The target is a glycerol acyltransferase from Nevskiaceae, or possibly one domain of it.

Target sequence: MDREDRIAIGAHVPRRQRPLLRRLGRAVLRSFGWRLQVTVPDVPKLVVIAAPHTSNWDFVFGMAAVLALDLDVHWLGKHTLFRGIWGRPLRALGGIAVDRQAAGGVVRQSSDAFVAHEQLIIALAPEGTRSRVARWKRGFYHIATAADVPVLVAYIDYRTRTVGANLLVWPTGDWDRDMRPVFAFYDGVTPKRPADFATEPPLPAPSRATATARR

Starting nanobody, numbered sequentially along the chain: QVQLQESGGGLVQPGGSLRLSCAASGFTSGGLILNWVRQAPGEGREWVSSILLSRGLTYYADSVKGRFTIARDNVKNTLYLLMDSLKSDDTAVYYCARSNYFSYGGVDYFDSWGQGTQVTVSS

Structure prediction before any mutation:
């Protein structure tokens, strides 16, 4: 069991440059015995998917990791979360309010943001909710494909108390092929509420019949 | 279809140098990653080095950092691994492989592999 942080992040990956928030994030992780396993190649634009996302503690440890790494992450949240007294603190933590019924849609708005900025990290949860979901939402994949940016696969593993990100995937247009390493990776990760976490409905485990037809 | 063929392996003394080549053809687009992976007898495959073709960014396993250099020649479509200060621990079959993802140590889903070339550091 690795008890030390492993952090290697490329120079052009966007940074917040907020030392107090960095210290706060580190303090939260250390207080609960959590560690970081983060390796990000030197890419200036990326989409981050954060899974498993099965409890509110996932947000606490995920956000603490983002702050501890001094990363400038813009995460998409349902616009109702930003109403009232929590709106300002959540936006200060990088939250962006999204109305999924608004014209233009999240995919187009996110793709336009990637065109407009030389450095940008957009994060979202592929499952769409903290409850069990039968299929992953593919918005992140469409965003990454349209913007021609890679997807960074972040995870929270309660068995090892690790927040990590060390798998970066460039979408090719073939969802099943691109996501194969992602789903295999998540199979080894322990969420807080295992019964609520699912990768996209697994193809029958013995054969992955569609994989043998890849030609 | 990406096709990869390694060459340049051989027998070398400890402290010596060797240059591996990987002839690569059939590339379709940017965002591709070319990798060197090695496998010692009776061991699993160990990632060695990668290059992100679109940006020319290079990455190395800790075990080879400072001793190995990955490089490419776009005109000849050739990938190189320049190995210096070789140790007996470097004895392995070296593979050239392509991927659309980067993960330190994770090679199971690389999608094109060469035949491999043997490197032996004499003991």
């Amino acid at each position: 069991m690795d008890r030390e942080d492993r952090i290697a992040i490329g120079a052009h990956v966007p940074r917040r440059q907020r030392p107090l928030l960095r210290r706060l994030g580190r303090a939260v992780l250390r207080s609960f015995g959590w560690r970081l396993q983060v390796t990000v190649p030197d890419v200036p634009k990326l989409v981050v998917i954060a899974a498993p996302h099965t409890s509110n503690w996932d947000f606490v440890f995920g956000m603490a990791a983002v702050l501890a790494l001094d990363l400038d992450v813009h995460w998409l949240g349902k616009h109702t979360l930003f109403r009232g007294i929590w709106g300002r603190p959540l936006r200060a933590l990088g939250g962006i309010a999204v109305d999924r019924q608004a014209a233009g849609g999240v995919v187009r708005q996110s793709s336009d943001a990637f065109v407009a900025h030389e450095q940008l990290i957009i994060a979202l949860a592929p499952e769409g909710t903290r409850s069990r979901v039968a299929r992953w939402k593919r918005g992140f994949y469409h965003i990454a494909t349209a913007a021609d940016v890679p997807v960074l696969v972040a995870y929270i593993d309660y068995r090892t108390r690790t927040v990590g990100a060390n798998l970066l995937v460039w979408p090719t247009g073939d969802w099943d092929r691109d996501m194969r390493p992602v789903f295999a990776f998540y199979d080894g990760v322990t969420p807080k509420r295992p019964a609520d976490f699912a990768t996209e409905p697994p193809l029958p485990a013995p054969s992955r019949a569609t994989a043998t037809a890849r030609r | 279809q990406v096709q990869l063929q390694e060459s340049g392996g051989g027998l070398v003394q400890p402290g010596g140098s060797l240059r591996l080549s990987c002839a690569a053809s059939g590339f379709t687009s940017g965002g591709l990653i070319l990798n060197w992976v090695r496998q010692a007898p009776g061991e699993g495959r160990e990632w060695v080095s990668s290059i992100l073709l679109s940006r020319g960014l290079t990455y190395y396993a800790d075990s080879v950092k400072g001793r190995f250099t990955i490089a490419r020649d776009n005109v000849k479509n050739t990938l190189y691994l320049l190995m210096d200060s070789l140790k007996s621990d470097d004895t392995a079959v070296y593979y050239c492989a392509r991927s659309n993802y980067f993960s330190y140590g994770g090679v199971d889903y690389f999608d094109s592999w060469g035949q491999g070339t043997q490197v032996t550091v004499s003991s």

All structures and binding effects here are computed rather than measured.

## Variant 1: positions 100 and 109

With p.Asn100Val and p.Tyr109Glu in CDR3, predicted affinity comes out far behind that of the starting nanobody. Binder Asn100 pairs its backbone with target Trp170, hydrogen bonds through its side chain to that residue's backbone and to Asp178, and rests against Thr172. Binder Tyr109 covers target Arg180, Pro181 and Ala184. Valine cannot make side-chain hydrogen bonds and glutamate has no ring, so either replacement could be responsible.

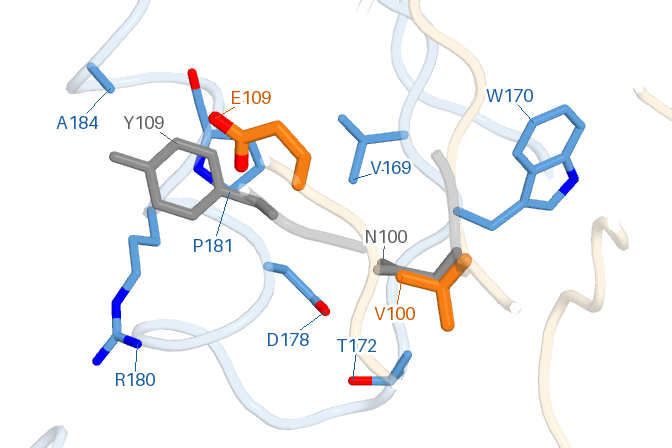
Replacements p.Asn100Val and p.Tyr109Glu are overlaid on the parent pose, with old side chains gray, new ones orange, and target residues, including Trp170, Asp178 and Pro181, blue. Throughout, dashed lines are the polar contacts of just the one model drawn; the text follows the consensus of the predictions, so the two can differ.

## Variant 2: positions 102 and 107

For p.Phe102Trp with p.Val107Ile, computed affinity is much lower than for the parent sequence. Binder Phe102 makes a backbone hydrogen bond with target Leu168, while binder Val107 has no lasting contact. A larger ring might disturb that pairing, but the variant has no reliable pose, and the isoleucine could also affect the loop.

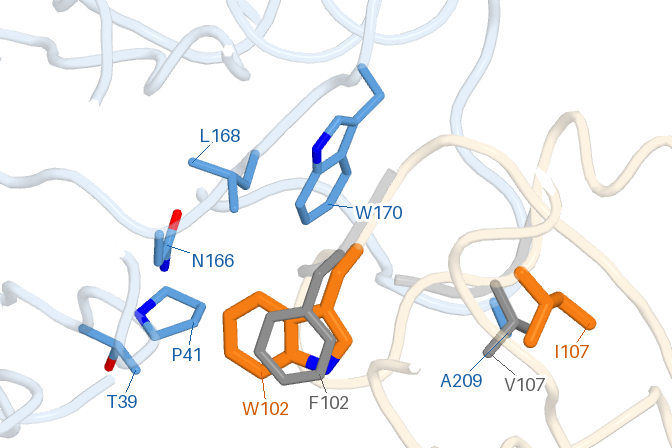
Replacements p.Phe102Trp and p.Val107Ile are shown with target Pro41, Leu168 and Trp170.

## Variant 3: position 33

The modelled interaction of the p.Ile33Phe variant loses a great deal of strength against the parent sequence. Binder Ile33, in CDR1, sits against target Trp170. Phenylalanine is also hydrophobic, so the likely problem is shape: a long, rigid ring may not fit where the branched side chain does.

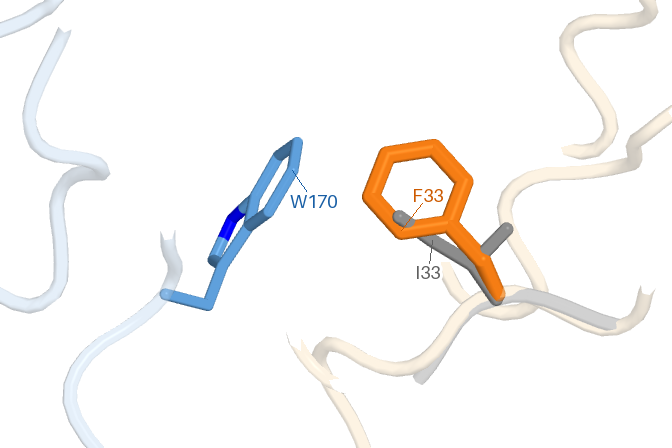
Replacement p.Ile33Phe is overlaid on the parent pose beside target Trp170.

## Variant 4: positions 98 and 109

If we introduce p.Arg98Trp and p.Tyr109Trp, we see far looser predicted binding. Binder Arg98, in CDR3, lies near target Arg177, so replacing it should relieve some charge repulsion. Any such benefit seems outweighed, perhaps by the bulk of tryptophan there or where binder Tyr109 meets the target helix around Pro181. The two effects cannot be separated.

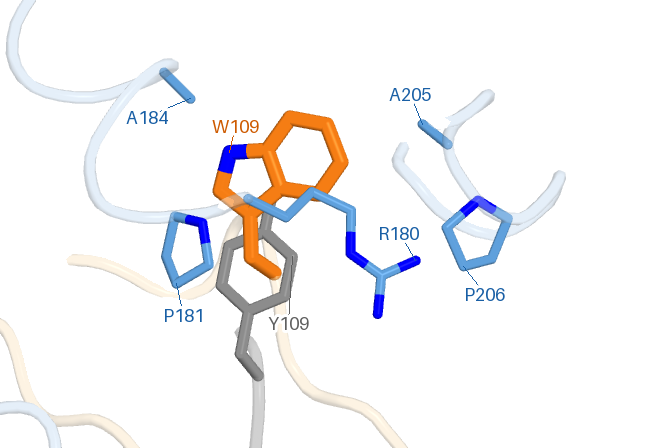
Replacement p.Tyr109Trp is shown with target Arg180, Pro181 and Ala184.

## Variant 5: positions 52 and 104

The computed verdict on p.Leu52His with p.Tyr104Pro is improved binding, and both enter the parent sequence. In CDR2, His52 lies against target Trp170 as leucine did, offering a flat ring to the indole. In CDR3, Tyr104 touched target Thr39, whereas Pro104 meets target Asn166 and may stiffen the loop.

The pose also shifts. Binder Arg55, previously against target Pro44, now forms a salt bridge with target Asp148, hydrogen bonds to its backbone and leans on Trp170. Binder Asp111 loses its packing against target Arg177 but keeps the salt bridge. The gain may therefore be partly indirect, and neither replacement can be credited alone.

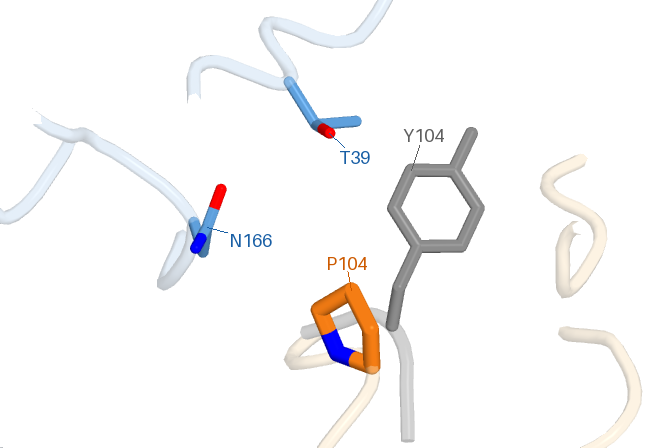
Replacement p.Tyr104Pro is shown with target Thr39 and Asn166.

## Variant 6: position 55

The predicted affinity of the p.Arg55Phe variant, set against the new parent sequence, comes out far behind. Phenylalanine could in principle still lie against target Trp170, but it cannot reproduce arginine's salt bridge or hydrogen bond to target Asp148. Those polar contacts appear to be an important part of what this CDR2 position contributes.

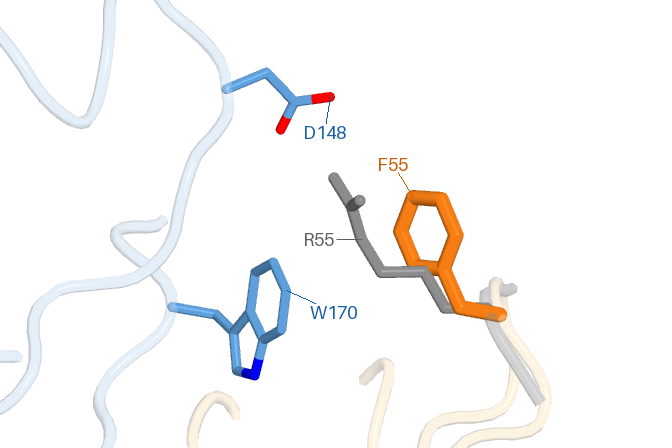
Replacement p.Arg55Phe is overlaid on the parent pose with target Asp148 and Trp170.

## Variant 7: position 100

Variant p.Asn100Leu has much lower computed affinity than the parent sequence. Leucine is close to asparagine in size but lacks the amide that bonds to target Asp178 and the Trp170 backbone. It probably leaves those polar groups without a partner, an explanation that also fits the earlier valine variant.

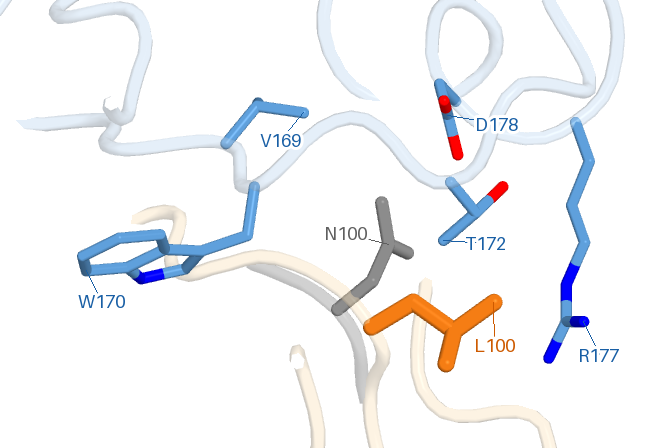
Replacement p.Asn100Leu is overlaid on the parent pose with target Trp170, Thr172 and Asp178.

## Variant 8: position 101

With p.Tyr101Phe, the modelled interaction loses much of the parent sequence's strength. Binder Tyr101, in CDR3, nestles against target Leu167, Val169 and Pro181, a hydrophobic patch that ought to accept phenylalanine too. Only the hydroxyl is removed, and these contacts do not explain so large a loss.

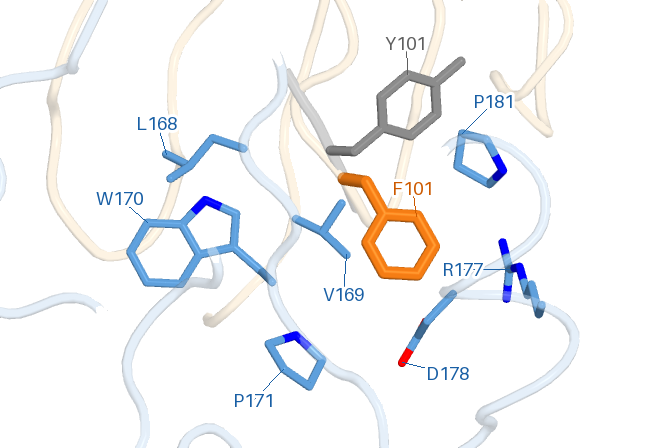
Replacement p.Tyr101Phe is overlaid on the parent pose with target Val169, Asp178 and Pro181.

## Variant 9: positions 103 and 111

If we introduce p.Ser103Asp and p.Asp111Gln in CDR3, the prediction is looser binding. Binder Ser103 only grazes target Asn166 and Leu167, while binder Asp111 forms a salt bridge with target Arg177. Glutamine gives up that charge pairing, and aspartate at 103 puts a charge near a hydrophobic side chain. Either could account for the decline.

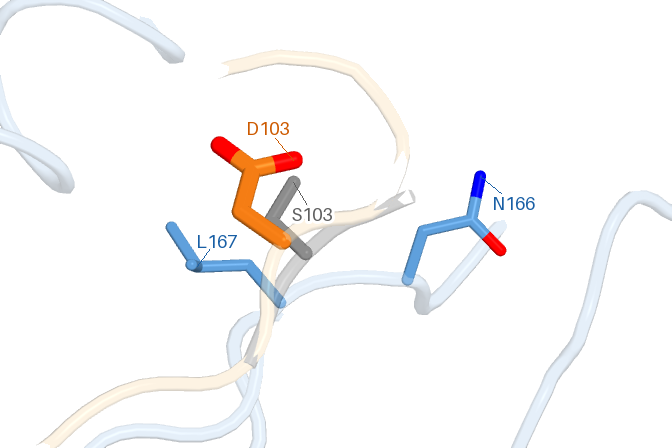
Replacement p.Ser103Asp is overlaid on the parent pose with target Asn166 and Leu167.

## Variant 10: position 109

The verdict on p.Tyr109Gln is reduced predicted binding. Binder Tyr109 spreads its ring over Arg180, Pro181 and Ala184 on the target helix, and a narrower, more polar glutamine presumably covers that surface less well. Because this replacement comes alone, it shows that the position matters in its own right.

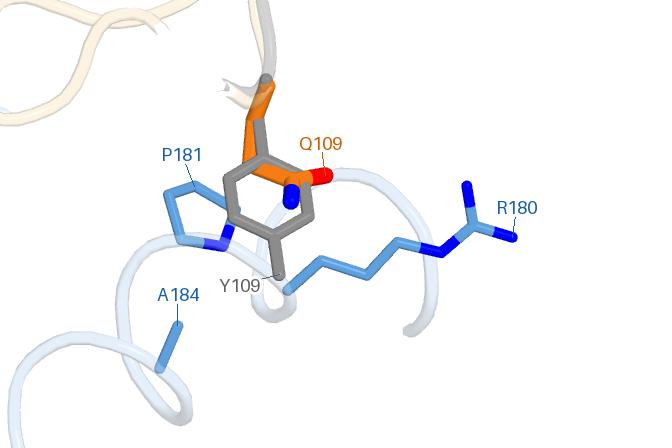
Replacement p.Tyr109Gln is overlaid on the parent pose with target Arg180, Pro181 and Ala184.

## Variant 11: positions 52 and 101

Combining p.His52Ser with p.Tyr101Phe puts computed affinity far behind that of the parent sequence. Serine is probably too short to maintain the contact between binder His52 and target Trp170. However, p.Tyr101Phe already causes a large loss alone, so this variant says little about position 52 beyond showing that serine offers no rescue.

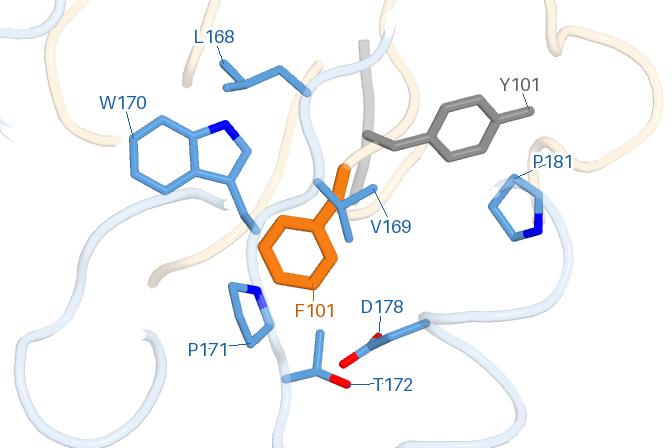
Replacement p.Tyr101Phe is overlaid on the parent pose with target Val169, Trp170 and Pro181.

## Variant 12: position 31

For p.Gly31Asn, predicted affinity is higher, and the variant becomes the parent sequence. Binder Gly31, in CDR1, only brushes target Trp170. With a shift in pose, Asn31 settles against that ring and hydrogen bonds to target Asp148. The gain plausibly comes from reinforcing the patch that binder Arg55 already holds, using a small polar side chain where there was none.

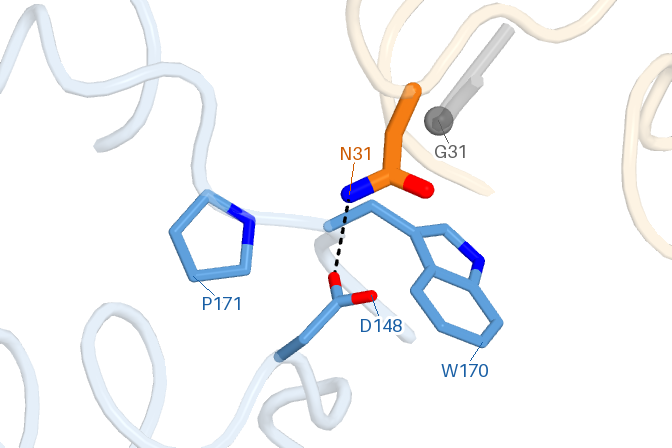
Replacement p.Gly31Asn is shown with target Asp148, Trp170 and Pro171.

## Variant 13: positions 103 and 106

The interaction made by p.Ser103Ile with p.Gly106Arg is predicted to weaken sharply against the parent sequence. Binder Ser103 makes only glancing contact with target Asn166 and Leu167, and binder Gly106 has no consistent partner. Larger side chains might crowd the interface or reshape CDR3, but without a dependable pose the cause stays open.

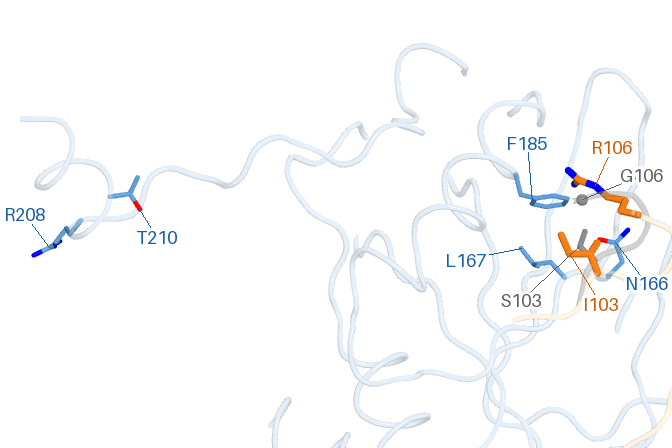
Replacements p.Ser103Ile and p.Gly106Arg are shown with target Asn166, Leu167 and Arg208.

## Variant 14: positions 103 and 109

If we introduce p.Ser103Leu and p.Tyr109Ile, modelled binding is far looser. Leucine adds bulk beside target Asn166 and Leu167, while isoleucine removes the flat ring from the target helix around Pro181. The result fits a preference for tyrosine at binder position 109, although the leucine may share the blame.

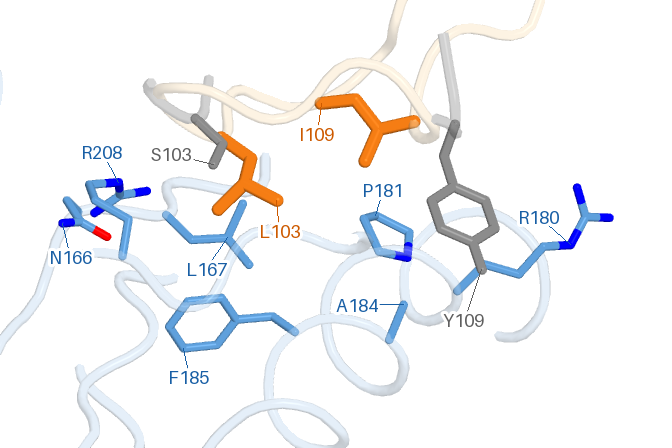
Replacements p.Ser103Leu and p.Tyr109Ile are overlaid on the parent pose with target Leu167, Arg180 and Pro181.

## Variant 15: positions 59 and 105

The verdict on p.Tyr59Met with p.Gly105Thr is improved predicted binding, and both are kept. In CDR2, Met59 rests on target Pro41 just as tyrosine did, while binder position 105 has no stable target contact before or after. The pose shifts, so flexible methionine may fit better or threonine may restrain CDR3, but the contacts alone do not explain the gain.

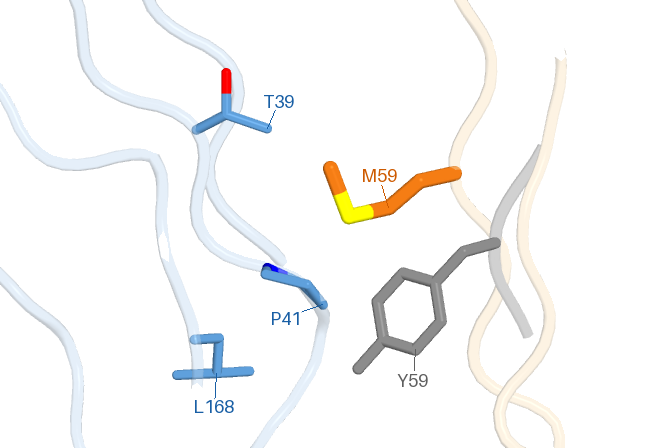
Replacement p.Tyr59Met is shown with target Thr39, Pro41 and Leu168.

## The resulting design

The best design carries p.Gly31Asn, p.Leu52His, p.Tyr59Met, p.Tyr104Pro and p.Gly105Thr. Its predicted binding is far better than the starting nanobody's, with moderate confidence in the modelled interface.

Final sequence: QVQLQESGGGLVQPGGSLRLSCAASGFTSGNLILNWVRQAPGEGREWVSSIHLSRGLTMYADSVKGRFTIARDNVKNTLYLLMDSLKSDDTAVYYCARSNYFSPTGVDYFDSWGQGTQVTVSS

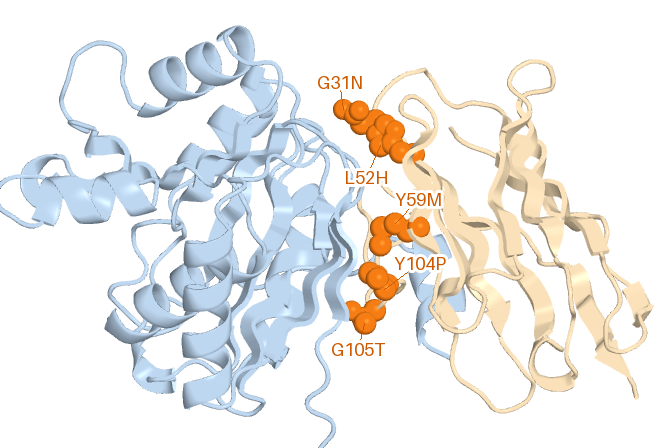
The whole complex shows the target in pale blue and the binder in pale orange, with side chains that differ from the start as orange spheres.

The predictions favor a binder that surrounds target Trp170 and pairs with the adjoining strand. Binder Asn31, Ile33, His52 and Arg55 gather around the tryptophan, with the amide at 31 and the positive charge at 55 also engaging target Asp148. In CDR3, they favor a hydrogen-bonding Asn100, Phe102 paired with target Leu168, and tyrosines at 101 and 109 against the hydrophobic patch and helix.

Around this core, binder Met59 meets target Pro41, binder Pro104 meets target Asn166, and acidic binder Asp111 pairs with target Arg177. Framework Arg45 and Asp62 also reach target Ala213 and Arg6 respectively, though no variant tests them.

The predictions argue against an aromatic ring at binder position 33, hydrophobic substitutes for Arg55 or Asn100, and giving up either of those tyrosines, even for phenylalanine at 101. Larger side chains at 103 also look risky, although they only appear alongside other replacements.